Interviewer: Which surface of the target does this binder cover? The target is an Hpt domain-containing protein from Fundidesulfovibrio, and the binder is a 64-residue minibinder.
Target sequence: MDINRVPQALRPLLPEFVASGRETLARVREAVAAGEWEAARKAAHALKGSCQLFQLRELGEAARLAEEALLRGEGAREELREFEELLEAVASGK
Starting binder: MNEIEEIFYAAMEAFEEYFERAARKIERRGGRATEEEIEDDLEELEDAMHLMFKILFRYLEKEQ

Folding the sequences together gives this model.
């Protein structure tokens, strides 16, 4: 994880970015469990966009792969787990 | 300029850069984009803006 790419002025926002990411990740998982694929895809879109805004490339790639799996009607379990692991690495300053 | 203003302008600059990348992607598609593809691109931009403002508002709430 290359947290050094995050602009210095945005770094104070990282705790709230992480909190928002956790909430959105939960929304994706809830939508998948309910079989609501469009809602799951839209939530994954939001994850990808926020990662790109913060220039967190590895995290954004995990979100992109999750979105692609959801578009195919797949549960994206491994992709979401990887996203979560990378998100927690941001939370711990890695 | 204070710290909160610096953060706000940095967030706006990040969004402007994101918008520029999205615009170049749309231009690269040219006239080959379907209506659904255009709608998806616009939805992505809207979602990114909402998320950035949500993060900013939560940060500001903690600073009070």
């Amino acid at each position: 994880m290359d947290i050094n790419r995050v602009p210095q002025a945005l770094r104070p926002l990282l705790p709230e970015f992480v909190a928002s990411g956790r909430e959105t990740l939960a929304r994706v998982r809830e939508a998948v469990a309910a079989g609501e694929w469009e809602a799951a895809r839209k939530a994954a879109h939001a994850l990808k966009g926020s990662c790109q805004l913060f220039q967190l490339r590895e995290l954004g790639e995990a979100a992109r792969l999750a979105e692609e799996a959801l578009l195919r009607g797949e549960g994206a379990r491994e992709e979401l787990r990887e996203f979560e692991e990378l998100l927690e690495a941001v939370a711990s300053g890695k | 300029m204070n710290e909160i203003e610096e953060i706000f302008y940095a967030a706006m600059e990040a969004f402007e850069e994101y918008f520029e990348r999205a615009a170049r992607k749309i231009e690269r598609r040219g006239g080959r984009a379907t209506e659904e593809e255009i709608e998806d691109d616009l939805e992505e931009l809207e979602d990114a803006m909402h998320l950035m403002f949500k993060i900013l508002f939560r940060y500001l709430e903690k600073e009070q």

Designer: It covers a largely greasy face built from the target's helices. Two binder helices lie across it. From helix 1, I7 rests on the target's P12 and L13, A10 on its A9 and L10, and Y18 on its Q52 and L53. From helix 2, M52 covers the target's L53 and F54, I55 sits among its L13, E16, F17 and F54, and Y59 meets its P12 and L13. Charge frames this patch: the binder's R58 and K62 pair with the target's E23 and E16, and its E43 pairs with the target's K42. The structures and the verdicts here are all computed; nobody has measured binding.

Interviewer: Start with Y18H/E43W. Position 18 is on helix 1 and position 43 on helix 2. What happens?

Designer: The variant is predicted to be harmless, no better and no worse, so the starting design remains the working design. H18 still touches the target's L53 but lets go of Q52, and W43 loses the salt bridge to the target's K42. The binder's A48 picks up contact with L53, which perhaps offsets some of the loss.

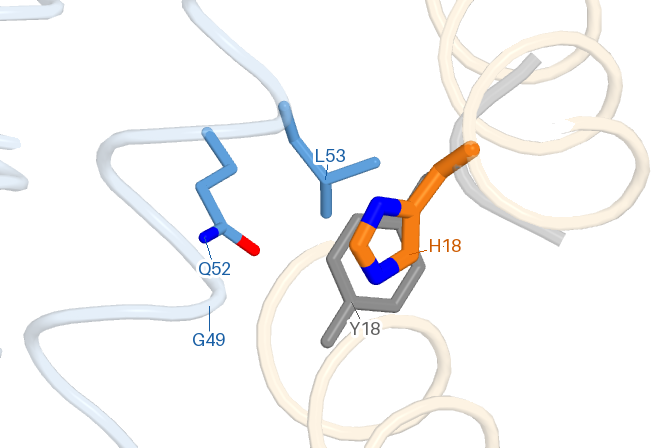
Y18H, with the old side chain in gray, the new one in orange and the target's G49, Q52 and L53 in blue. The close-ups each come from a single predicted structure, whose polar contacts are dashed; a bond that most other predictions lack is treated as absent in the text.

Interviewer: Now Y18F/R21S/E44D, where R21 sits near the target's Q52 and E44 lies against its H45.

Designer: This variant is predicted to be helpful, and it becomes the working design. F18 keeps both of Y18's partners, Q52 and L53, without the hydroxyl. D44 stays against the target's H45 and adds a hydrogen bond to it. S21 makes only slight contact with Q52, as R21 did. E43's salt bridge to the target's K42 disappears, so that pairing seems dispensable. The three mutations arrive together, so none can take the credit alone.

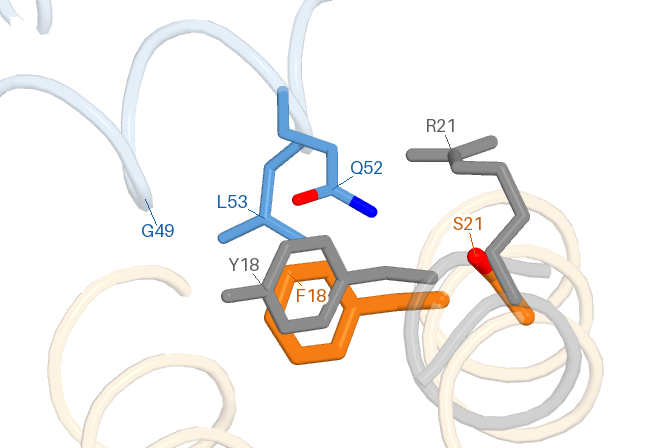
Y18F and R21S, shown with the target's G49, Q52 and L53.

Interviewer: Next is I55L/K62R on helix 2. One swaps greasy for greasy, the other positive for positive.

Designer: It is predicted to be harmless, and the working design stays as it is. L55 keeps the target's E16, F17 and F54 but gives up L13. R62 holds the salt bridge to the target's E16 and adds a hydrogen bond to the backbone of P12. Meanwhile the binder's M52 loses F54. Both mutations preserve the character of the side chain, which probably explains why so little changes.

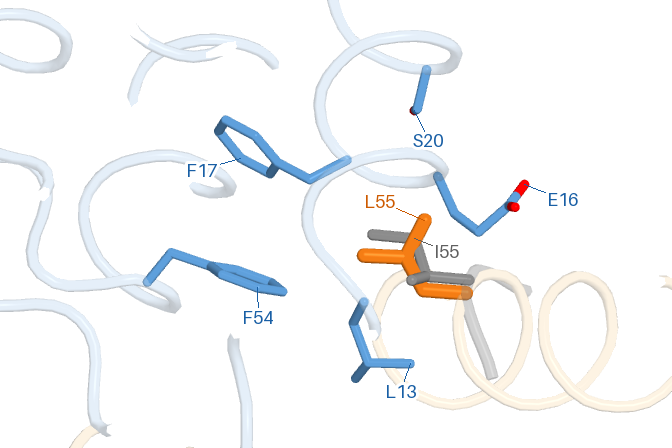
I55L, shown with the target's L13, E16, F17, S20 and F54.

Interviewer: F15I is a single mutation on helix 1, at a position that only grazes the target's L53. Does it matter?

Designer: It is expected to help, and I15 enters the working design. The contacts don't say why: I15 grazes L53 just as F15 did. Because the mutation is alone, though, the predicted gain belongs to it.

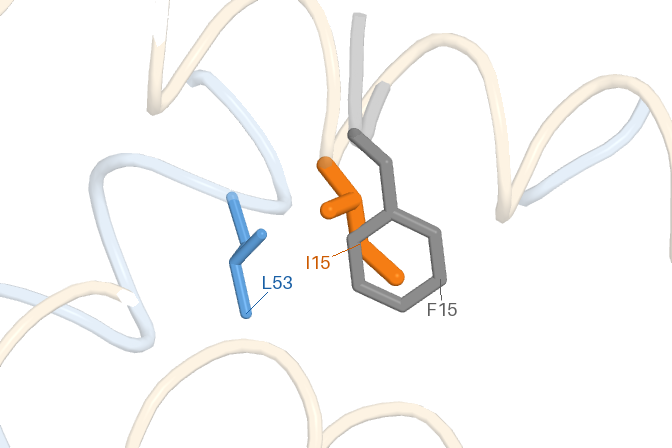
F15I, shown with the target's L53.

Interviewer: What about A11V/I15M/E43G? A11 brushes the target's L10, and E43 now has only loose contact with its K42.

Designer: The variant is expected to be a much weaker binder and is set aside. V11 reaches slightly further, touching L13 as well as L10, and M15 still grazes L53. G43 no longer meets the target, and the binder's F18 loses G49. These are small changes for so large a predicted drop, so the contacts don't fully explain it.

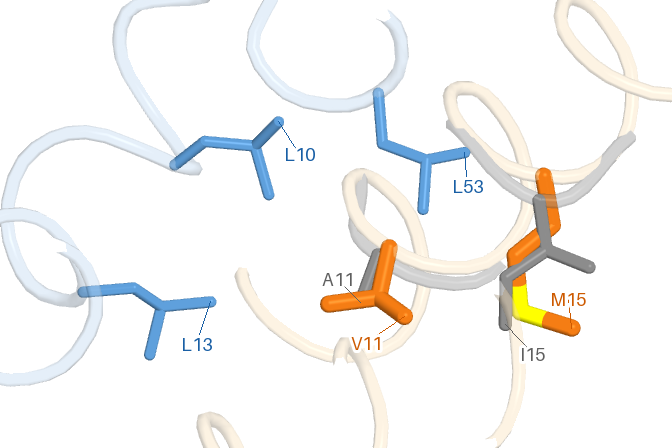
A11V and I15M, shown with the target's L10, L13 and L53.

Interviewer: A10M/A48M/L56M puts three methionines into the interface. Before the change, A10 lies on the target's A9 and L10, A48 on its L53, and L56 on its L13.

Designer: It is predicted to be very harmful, and the working design is kept. The model doesn't settle on a reliable placement for this variant, so its new contacts can't be read. Methionine is much bulkier than alanine, so crowding at positions 10 and 48 is a plausible cause, but the trial can't separate the three.

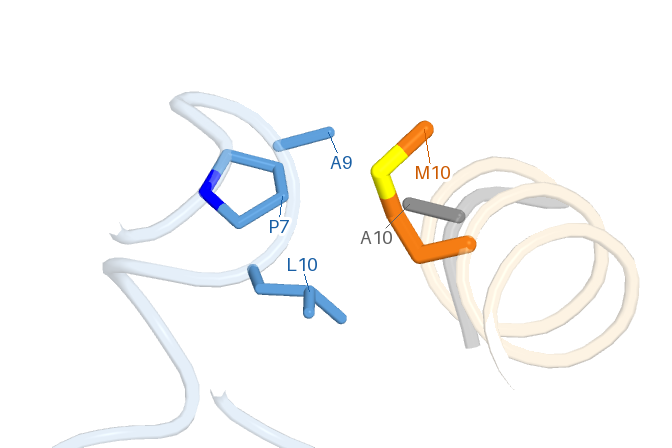
A10M, laid onto the earlier design's pose, with the target's P7, A9 and L10.

Interviewer: Then E6R/K25R/Y59F. E6 sits at the edge near the target's A9, K25 is away from the target, and Y59 covers its P12 and L13.

Designer: The predictions call it harmless, and nothing is carried forward. F59 covers P12 and L13 as Y59 did, R6 still only skims A9, and R25 remains clear of the target. Position 59 apparently doesn't depend on its hydroxyl, since an aromatic ring without one keeps the same partners.

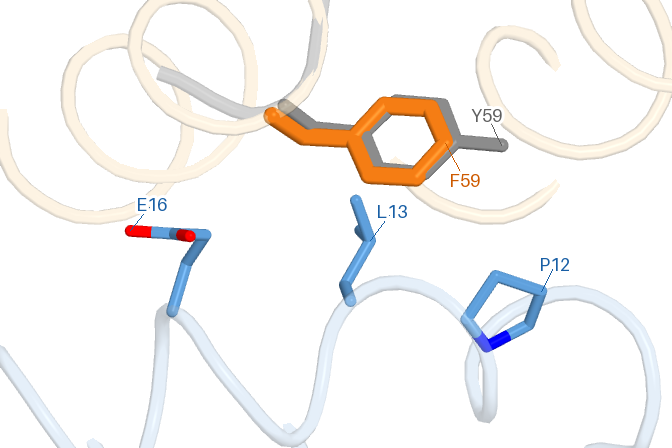
Y59F, shown with the target's P12, L13 and E16.

Interviewer: Position 59 comes up again in D40Q/Y59W. D40 starts with no target contact.

Designer: This one is expected to be a stronger binder, and both mutations join the working design. W59 keeps the target's P12 and L13, and Q40 comes close enough to touch H45 lightly. Tryptophan's larger aromatic surface may suit the greasy P12 and L13 patch, but D40Q comes with it, so the credit is shared.

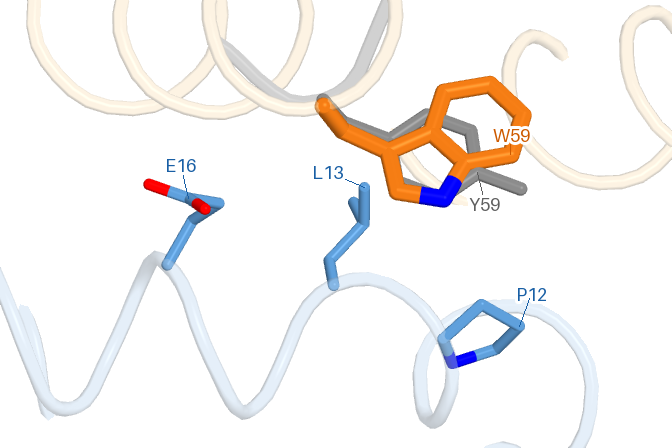
Y59W, shown with the target's P12, L13 and E16.

Interviewer: L56I, on its own, changes only the shape of a greasy side chain facing the target's L13.

Designer: Predicted harmless, so the working design keeps L56. I56 still rests on L13. Elsewhere, the binder's I7 loses P12, A10 loses A9 and A14 loses L53, yet the verdict hardly moves. The retained greasy contact fits that result.

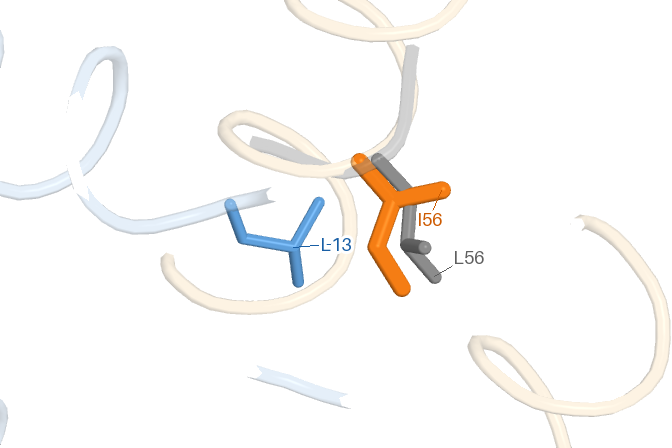
L56I, shown with the target's L13.

Interviewer: F18W/L51E/M52P touches three contact positions: F18 by the target's G49, Q52 and L53, L51 by its S50, and M52 by its L53 and F54.

Designer: It is predicted to be harmful by a wide margin and goes no further. W18 loses G49, and P52 loses F54. E51 leaves S50, forms hydrogen bonds to the target's S20 and T24, and lies against A46. On helix 1, I7 loses L13 and A10 loses both its partners, although A11, A14 and I15 gain some contact. Proline tends to break helices, so M52P is a likely contributor, but its share isn't isolated.

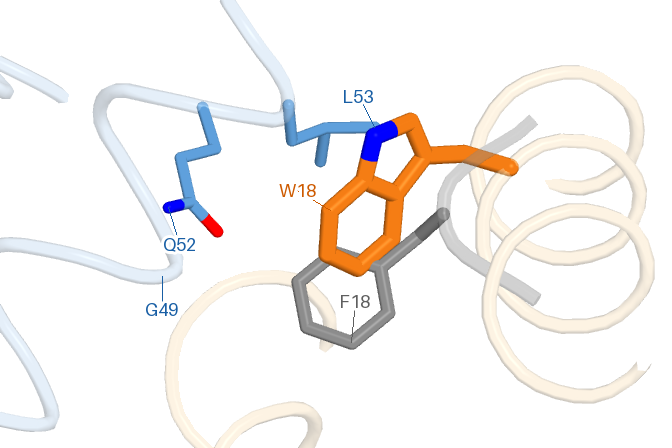
F18W, shown with the target's G49, Q52 and L53.

Interviewer: And I7Q/F18S, which makes two greasy helix 1 positions polar?

Designer: It is expected to hurt, and the working design stands. Q7 loses the target's P12 and L13 altogether. S18 forms a hydrogen bond to the backbone of L53 and still touches that residue, but gives up G49 and Q52. The whole binder also shifts on the surface. Small or polar side chains probably cover this greasy patch less well, and one new hydrogen bond doesn't make up for it.

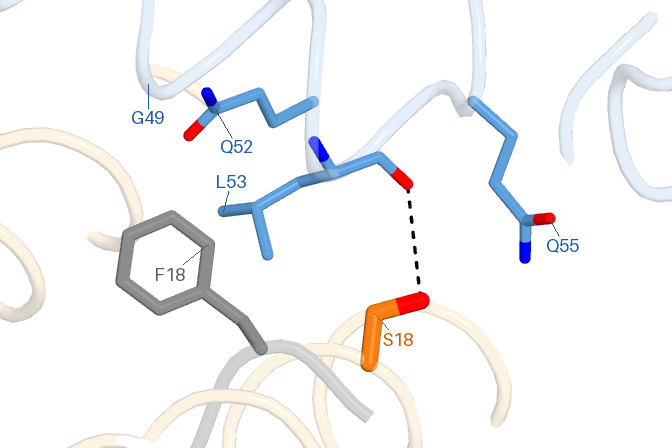
F18S, shown with the target's G49, Q52, L53 and Q55.

Interviewer: A11P/M52S/R58Q combines a proline on helix 1 with two changes on helix 2. R58 lies against the target's E16 and pairs with its E23.

Designer: The variant is predicted to be far weaker, and it is dropped. S52 barely reaches the target's S50 and L53, where M52 covered L53 and F54. Q58 loses the salt bridge to E23 and most of its contact with E16. P11 gains L13, but the binder shifts, and I7 loses both P12 and L13. A proline within helix 1 and a lost greasy contact at 52 could both contribute; the trial doesn't say which dominates.

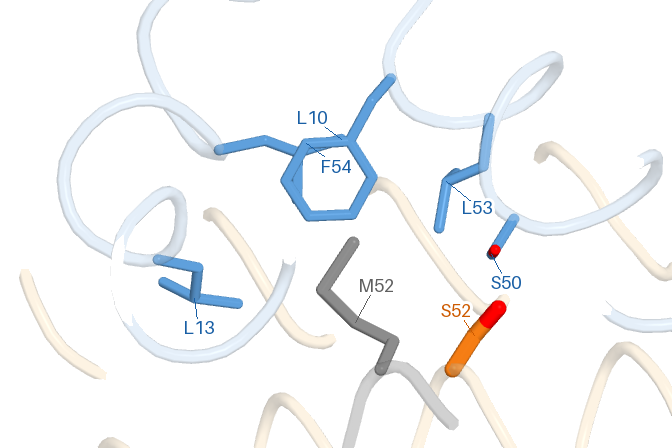
M52S, shown with the target's L10, L13, S50, L53 and F54.

Interviewer: E6Q/A11K/K54E changes charge at three places. K54 holds a salt bridge to the target's E23.

Designer: The prediction is strongly harmful, so the working design is unchanged. Again the model finds no dependable placement, and the new contacts are unknown. K54E would set a negative charge near the negative E23, which likely works against binding, but A11K may matter as much.

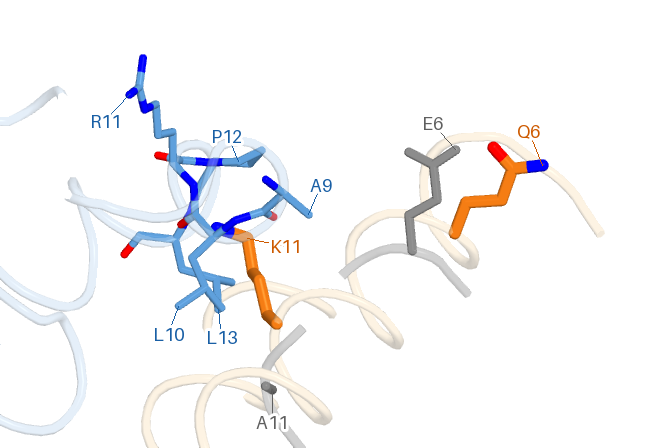
A11K and E6Q, laid onto the earlier design's pose, with the target's A9, L10, R11, P12 and L13.

Interviewer: E37D/L56I repeats a mutation we have seen and adds one at a position that doesn't touch the target.

Designer: Together they are expected to hurt, and neither is kept. I56 holds the target's L13 again, and D37 makes no target contact. I7 loses P12, A10 loses A9, and K54 loses its salt bridge to E23. L56I alone is predicted harmless on this same working design, so suspicion falls on E37D or on the pairing, though the contacts at position 37 show no reason.

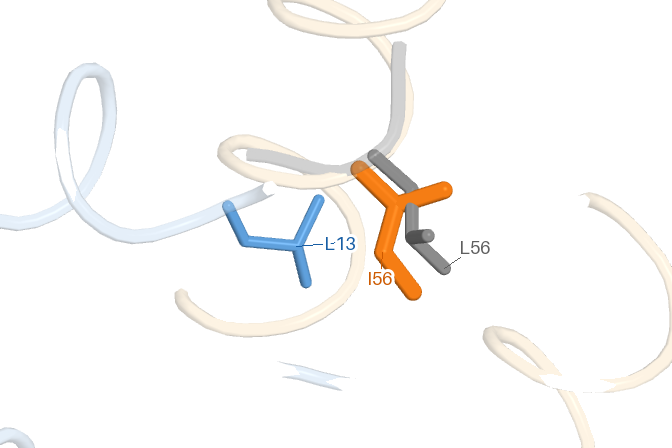
L56I, in the variant that also carries E37D, shown with the target's L13.

Interviewer: I55L/R58L/K62R brings back an earlier pair and adds R58L, a charged side chain exchanged for a greasy one.

Designer: This is predicted to be helpful, and all three mutations enter the working design. L58 gives up the salt bridge to the target's E23 but still lies against E16. L55 keeps E16, F17 and F54, and R62 keeps its salt bridge to E16 along with a hydrogen bond to the backbone of P12. The binder's M52 gains L10. The earlier pair is harmless without R58L, which hints that L58 matters, but the working design has changed since then, so this isn't a clean test.

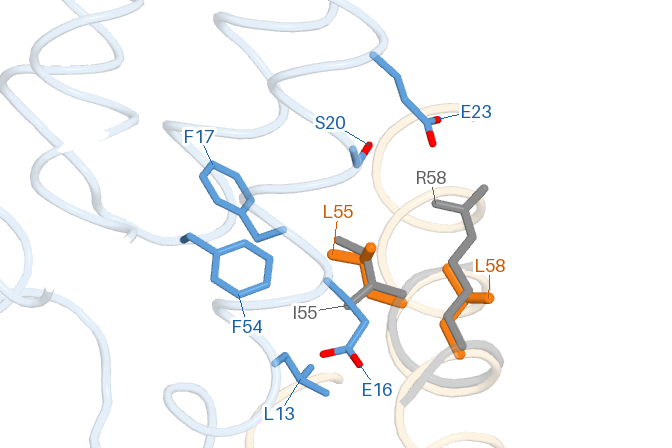
I55L and R58L, shown with the target's L13, E16, F17, S20, E23 and F54.

Interviewer: F8Q is a single change on helix 1, at a position with no target contact.

Designer: It is expected to make a weaker binder, and F8 stays. Neither F8 nor Q8 touches the target, so the interface contacts don't explain the loss. F8 may matter to the binder itself.

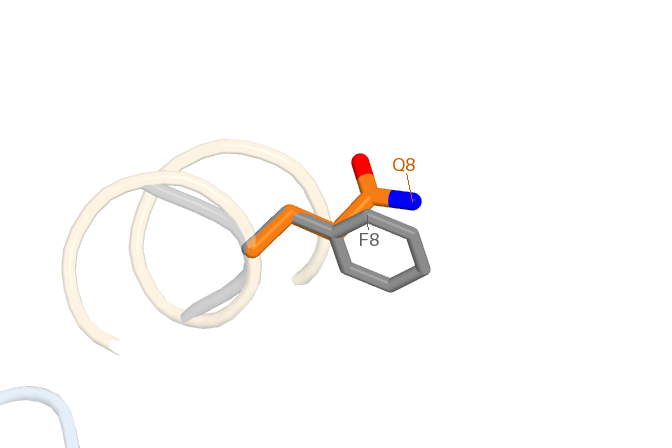
F8Q, with no target residue close enough to be drawn.

Interviewer: A11G removes just one methyl group beside the target's L10.

Designer: Even so, it is predicted to be severely harmful, and A11 is retained. G11 brushes L10 as before, and A14 even gains L53, so the contacts don't account for it. Glycine favors helices less than alanine does, so a less stable helix 1 is a possible cause.

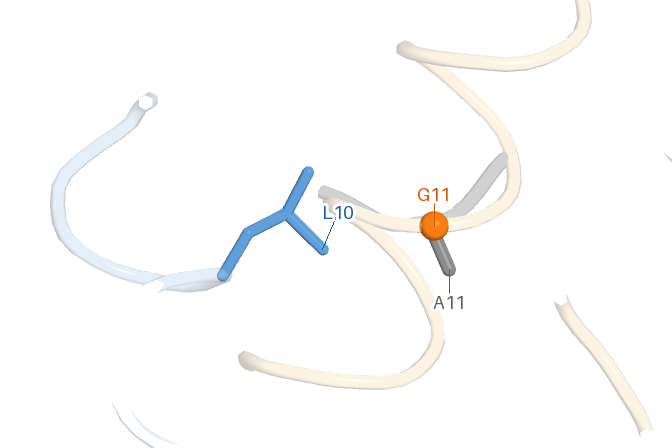
A11G, shown with the target's L10.

Interviewer: Which design comes out on top?

Designer: The best is the working design that took in I55L/R58L/K62R, and it is predicted to be far better than the starting one.
Final binder: MNEIEEIFYAAMEAIEEFFESAARKIERRGGRATEEEIEQDLEDLEDAMHLMFKLLFLWLEREQ

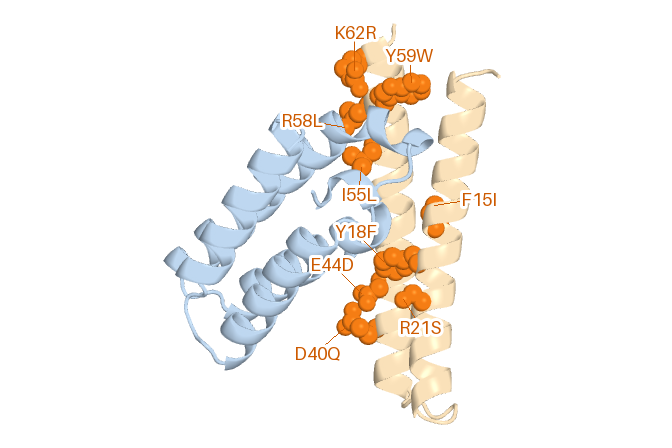
The whole final complex, with the target in pale blue, the binder in pale orange, and the side chains that differ from the start as orange spheres.

Interviewer: So what does this target want from a binder?

Designer: The predictions favor broad greasy cover with a few well-placed polar contacts. Over the target's P12 and L13, they favor a greasy I7, leucine or isoleucine at 56, and an aromatic at 59, with tryptophan in the best design. Near the target's G49, Q52 and L53, F18 serves well; serine and tryptophan there appear only in harmful combinations. M52 and L55 cover the stretch from L10 to F54, and either leucine or isoleucine is tolerated at 55.

At the rim, a positive side chain at 62 suits the target's E16, and D44 suits its H45. Not every salt bridge is needed: those to K42 and E23 are both lost in variants predicted to help.

Helix 1 wants alanine at 11: glycine alone is predicted to be severely harmful, and valine, proline and lysine all sit in variants that do badly. I15 and F8 are also favored by single mutations, for reasons the contacts don't show. The things to avoid are polar side chains in the greasy center, proline within the helices, and probably extra bulk at A10 and A48 or a negative charge at 54. Most of those warnings come from combined mutations, so they are leanings rather than rules.